The target is an Immunity protein 30 domain-containing protein from Pseudomonas.

Target sequence: MDQAIFEQWKIQLELLDRYENQADCQMFLAMVEAVTHCLSDDVIDVLLGTFGNAHDHGVQESVMRVLDQAPPQRYAARLAAGFEALMEASSEREWPLILLGRLFNSNDDSGAAALLEQVAKGDVLHAFLRSDGFLEEYPQAEVLLPRYGL

Starting binder sequence: MIELLDIKVRISDSGIRATLIVEEDGEVVEVEIPEQPLDEFFRFFPDSGDDVEALVEEARRLNR

Computed backbone of the complex, before any changes:
């Protein structure tokens, strides 16, 4: 995506009132779907930045479906890089657990491995991956974390 | 009476193109918004989106 087009897309997406206005919700979803085939690092960062504390029935699930089209390695890198901001923005929601689950729900370890290669020892993401809540949901992490020194 | 049912967009290096899916007098109609710069497109897509009739009329004007 051209840099000027990306910047306008981001500005307009962030101005839409997707939770309170039906037409804005429709436009938000259309704008998110329009980038499905150009999920660059910057686009993924913007989409991850849409997760917050507002109550949402279906809108953020549509964002997740688009993020699922990203290469797992790219998604994992951007999720790791922005994880502290995500925790702060969604302190009243389980979005961090759910978004990590997109990598830990597969039948193989490739998605989880892509994430664990990005984890800095002792940071917020590392602490979250070791939490009782995360390990209860994704117990395979107890086996995987030691392999990466985490 | 016009009701907005769905919006489809395509974004390219040249701008944004949209199709409005509306119900007009009981019929489902597609109304095209031709490709234009994103800032021009969002000038007439109002903050609230409450005026679907004005949006459809502007789209039809752009196609005449």
């Amino acid at each position: 995506m051209d840099q000027a087009i990306f910047e306008q897309w981001k500005i307009q997406l962030e101005l839409l009132d997707r939770y309170e206005n039906q037409a804005d919700c429709q436009m938000f979803l259309a704008m998110v779907e329009a980038v499905t085939h150009c999920l660059s690092d910057d686009v993924i960062d913007v989409l991850l930045g849409t997760f917050g504390n507002a109550h949402d029935h279906g809108v953020q699930e549509s964002v997740m479906r688009v993020l699922d089209q990203a290469p797992p390695q790219r998604y994992a890198a951007r999720l790791a890089a922005g994880f502290e901001a995500l925790m702060e923005a969604s302190s009243e929601r389980e979005w961090p657990l759910i978004l990590l689950g997109r990598l830990f729900n597969s039948n193989d370890d490739s998605g989880a491995a892509a994430l664990l290669e990005q984890v800095a020892k002792g940071d917020v993401l590392h602490a979250f991956l070791r939490s009782d809540g995360f390990l209860e949901e994704y117990p395979q992490a107890e086996v995987l974390l030691p392999r990466y020194g985490l | 009476m016009i009701e907005l049912l769905d919006i489809k967009v395509r974004i390219s290096d040249s701008g944004i193109r949209a199709t409005l899916i509306v119900e007009e007098d009981g019929e489902v109609v597609e109304v095209e918004i031709p490709e234009q710069p994103l800032d021009e497109f969002f000038r007439f897509f109002p903050d609230s989106g409450d005026d679907v009739e004005a949006l459809v009329e502007e789209a039809r004007r752009l196609n005449r």

All structures and binding effects described here are predicted by computation, and none has been measured.

The V9A variant scores below the starting design. The binder's strand residue V9 lies against target M27 and A30, whereas alanine reaches only A30, and binder L4 and F45 also lose touch with target A23. New contacts appear, including a backbone hydrogen bond from binder I11 to target A34, but apparently do not compensate. The starting design remains the running best.

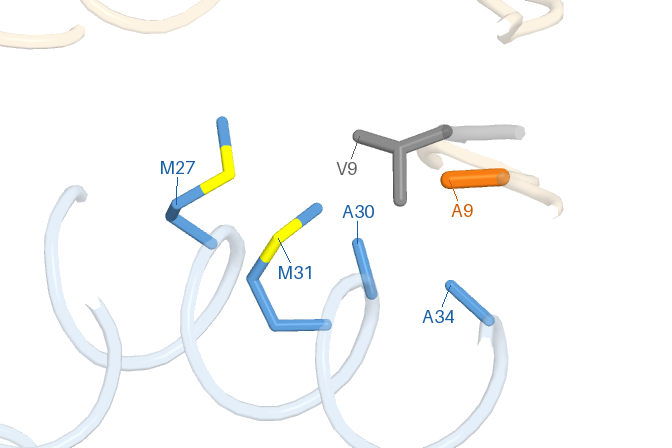
V9A is shown near target M27, A30, M31 and A34, with the old side chain gray, the new one orange and target residues blue. In every panel, a dashed line is a polar contact in that particular model; some don't hold up in repeat predictions, and the text doesn't count them.

With L38F, computed binding goes up, and this variant becomes the running best. In the binder's helix, phenylalanine meets the same target residues as leucine, I5, Q8 and W9, while binder V9 gains contact with target A34. The ring may fit this largely nonpolar patch more closely, or help seat the neighbouring strand.

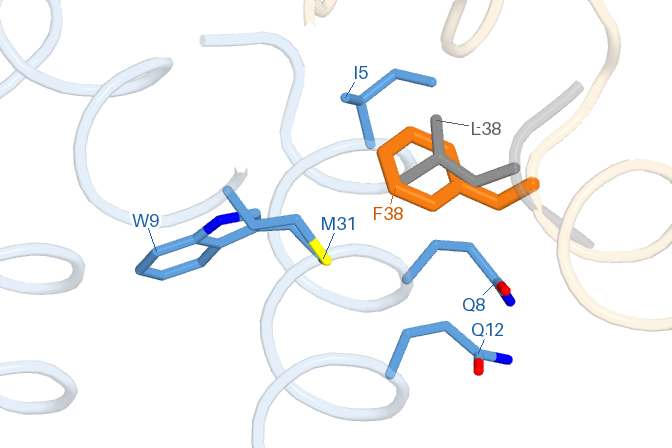
L38F is shown with target I5, Q8, W9, Q12 and M31.

I7V+D13Y is far inferior by the score and is dropped. On the binder's strand, valine keeps the isoleucine's contacts with target Q26, M27 and A30. In the loop, tyrosine removes a like-charge pairing with target D2 but only grazes D2 and I5. These contacts do not explain so large a loss, and neither replacement can be blamed alone.

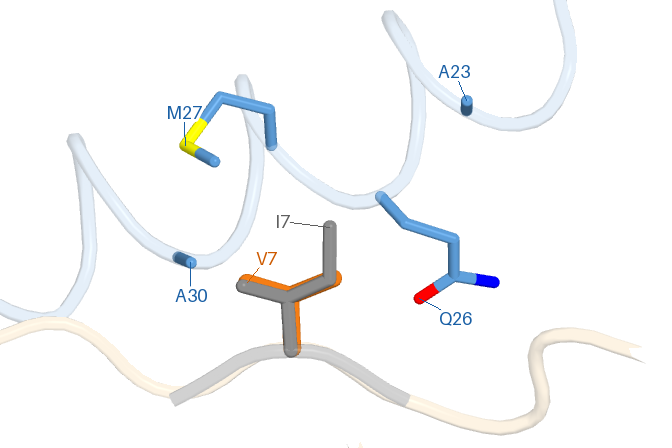
I7V is shown with target A23, Q26, M27 and A30.

D47R leaves computed binding essentially unchanged. The aspartate in the binder's helix has no persistent partner on the target, and arginine adds a hydrogen bond involving the backbone with target N21. That bond brings no evident benefit, and D47 stays.

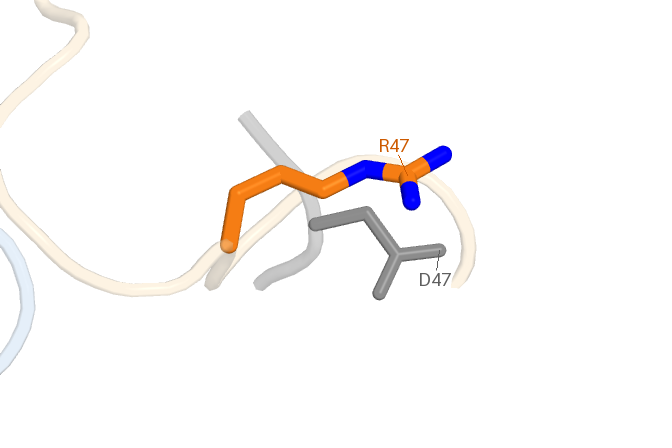
D47R is shown with no target residue near enough to draw.

D13E scores level with the running best and is not kept. The binder's loop no longer holds a negative charge close to target D2, and the glutamate merely brushes target I5. Any relief from repulsion may be small, or offset by the lost contact between binder L4 and target Q26.

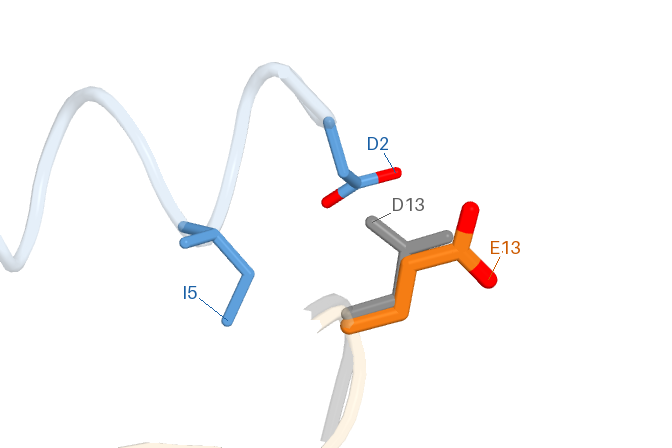
D13E is shown with target D2 and I5.

The V9I variant is predicted to bind more weakly, so valine is retained. Isoleucine preserves the strand's contacts with target M27, A30 and A34 and adds M31. The contacts alone do not account for the decline, and touching more of the target need not mean a better fit.

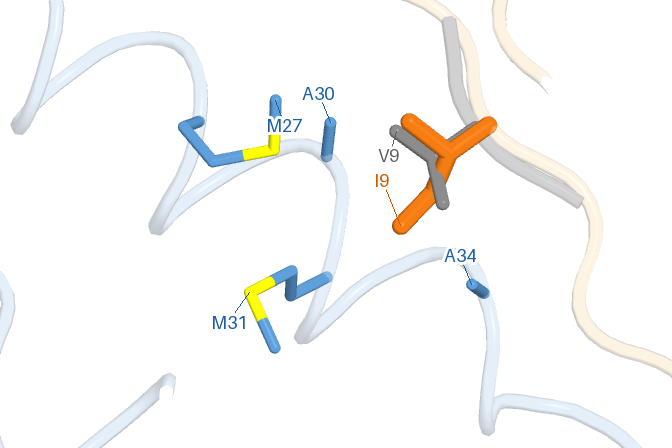
V9I is shown with target M27, A30, M31 and A34.

D6E makes no appreciable difference to the score and is set aside. Both acidic side chains only skim target Q26, suggesting that this strand position is peripheral to the interface.

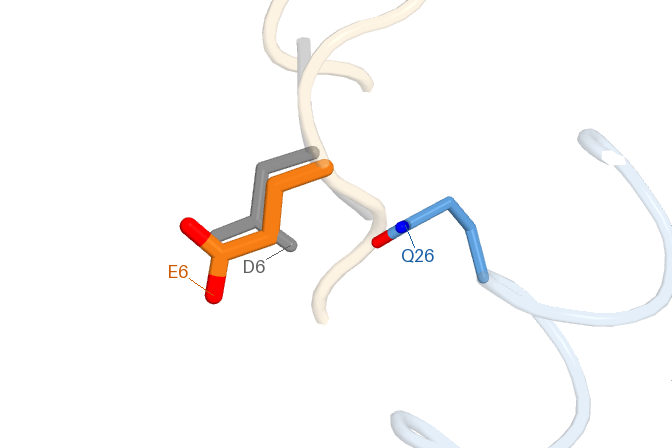
D6E is shown with target Q26.

Computed binding goes down sharply with F42M, and F42 stays. From the binder's helix, phenylalanine rests against target Q12, M27 and M31. Methionine keeps Q12 and reaches L16 but loses both target methionines, and binder V9 parts from target A34. Aromatic rings pair well with methionine side chains, so a narrow, flexible chain probably leaves this hydrophobic site underfilled.

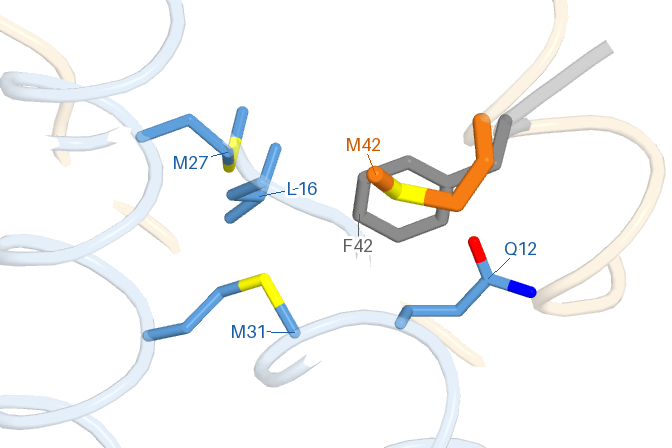
F42M is shown with target Q12, L16, M27 and M31.

F45W+G49R is superior by the score and becomes the running best. Tryptophan retains the helix's contacts with target A23 and M27 and adds a hydrogen bond to D24, which phenylalanine cannot donate. In the following loop, where glycine hardly reaches target A23, arginine lies along N21, A23 and D24 and forms a salt bridge with D24. Binder L4 loses target A23. Engaging the acidic D24 plausibly explains the gain, although the share of each replacement is unknown.

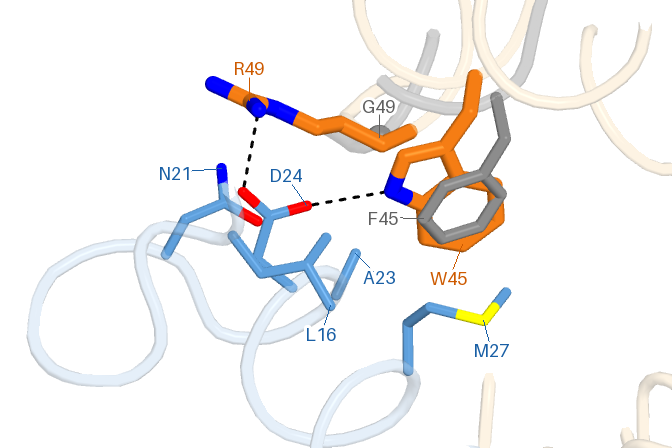
F45W+G49R is shown with target L16, N21, A23, D24 and M27.

D39L+R49K scores below the running best and is discarded. Leucine in the binder's helix makes fuller contact with target Q8 than aspartate does, while lysine keeps the salt bridge to target D24 but loses A23. Binder F38 trades target I5 for Q12, and binder V9 loses target M27. The lost nonpolar contacts may outweigh both the new ones and the easing of binder D13's approach to target D2, but either replacement could be responsible.

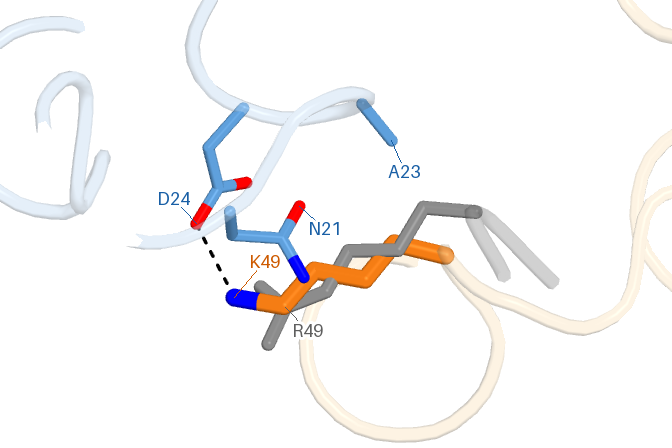
R49K is shown with target N21, A23 and D24.

For D39S, computed binding holds steady, and the running best is unchanged. Serine gives up the aspartate's faint contact with target Q8, so the acid at this helix position seems to contribute little.

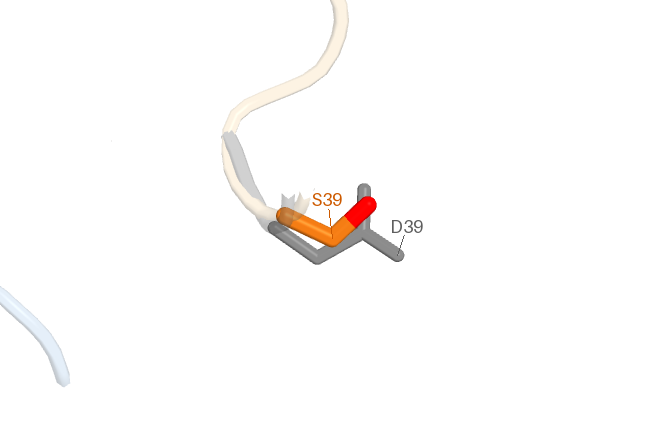
D39S is shown without target residues, as none lies close enough.

I11L ties approximately with the running best and is not carried forward. Both side chains on the binder's strand meet target W9 and A34, which appear to accept either shape of aliphatic group.

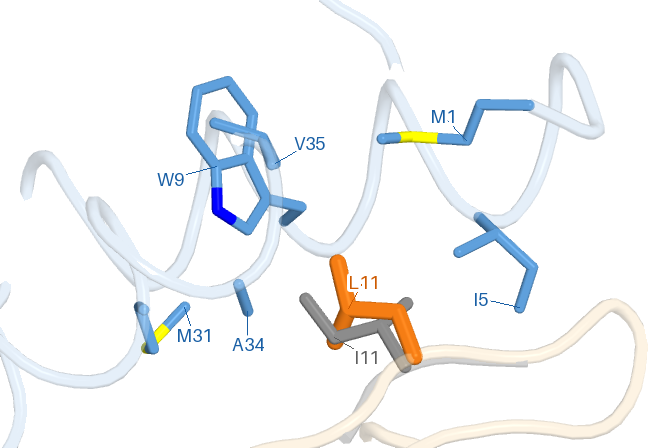
I11L is shown with target M1, I5, W9, M31, A34 and V35.

The P46R variant is predicted to bind more tightly and takes over as the running best. Proline makes no lasting target contact, whereas arginine reaches from the helix to hydrogen-bond with target Q12. Binder L4 gains a backbone hydrogen bond with target Q26, and binder D13 no longer crowds target D2, although binder V9 loses target M27 and binder R49 loses target N21. The new hydrogen bonds are a likely source of the gain, and removing proline may also favor the helix.

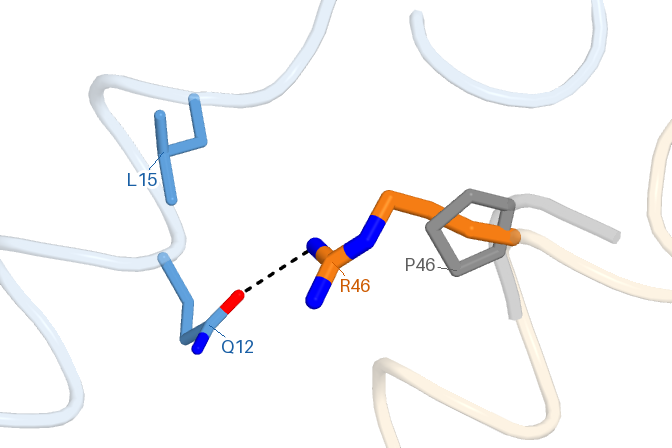
P46R is shown with target Q12 and L15.

F38S scores about the same as the running best, which keeps F38. Serine holds on to target Q8 but loses I5 and W9, while binder V9 regains target M27 and binder D13 settles against target I5. These shifts may compensate. Despite the earlier gain from L38F, the ring appears dispensable in this background.

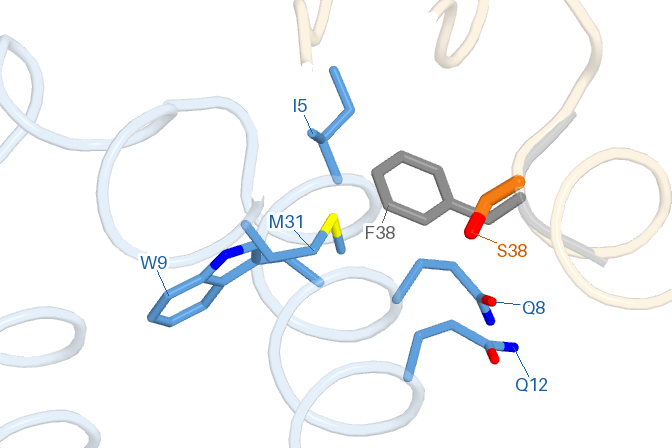
F38S is shown with target I5, Q8, W9, Q12 and M31.

V9I, now made in a binder carrying W45, R46 and R49, has no clear effect on computed binding and is not adopted. Isoleucine adds target M27 to the valine's contacts with A30 and A34. Since the same replacement scores lower earlier, its cost seems to depend on the rest of the interface.

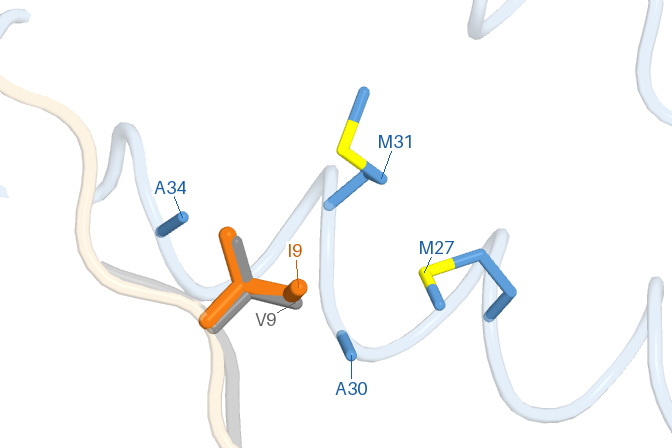
V9I is shown with target M27, A30, M31 and A34.

I11F+D13R is comparable to the running best by the score and is not retained. Phenylalanine extends the strand's contacts from target W9 and A34 to M1, I5 and M31, while arginine in the loop only brushes target I5 and forms no salt bridge with D2. Binder V9 exchanges target A34 for M27 and M31, and binder F38 loses target W9. The larger ring may redistribute packing more than improve it, though its effect is not isolated.

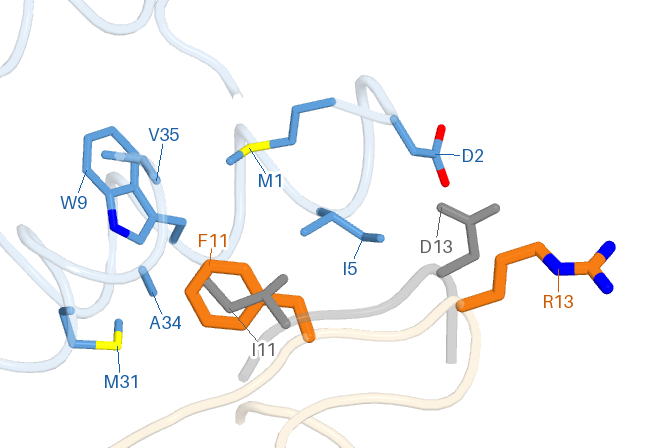
I11F+D13R is shown with target M1, D2, I5, W9, M31, A34 and V35.

The best design overall carries L38F+F45W+P46R+G49R. It scores far above the starting design, and its interface is predicted with confidence.

Final binder sequence: MIELLDIKVRISDSGIRATLIVEEDGEVVEVEIPEQPFDEFFRFWRDSRDDVEALVEEARRLNR

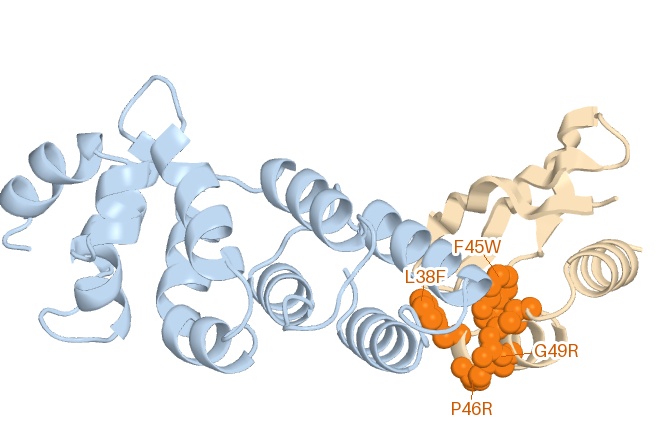
The final complex is shown with the target pale blue, the binder pale orange and side chains that differ from the start as orange spheres.

The predictions favor a binder that covers the target's hydrophobic helical surface with a strand and a helix. On the strand, binder I7, V9 and I11 supply nonpolar side chains to target W9, M27, A30 and A34, with binder L4 adding a backbone hydrogen bond to target Q26. Valine is the safest choice tested at position 9, while position 11 tolerates leucine. On the helix, binder F41 and F42 cover target M27, and the F42 ring also reaches M31. Phenylalanine at binder position 38 is favored over leucine, though serine is tolerated once the polar contacts are in place.

Around this core, the predictions favor hydrogen-bond donors and positive charge: binder W45 and R49 toward target D24, and binder R46 toward target Q12. Binder D50 also hydrogen-bonds to target N21. The replacements tested singly at binder positions 6, 13, 39 and 47 offer no computed advantage. The changes to avoid are replacing the F42 ring with methionine, shrinking V9 to alanine, and the combinations I7V+D13Y and D39L+R49K.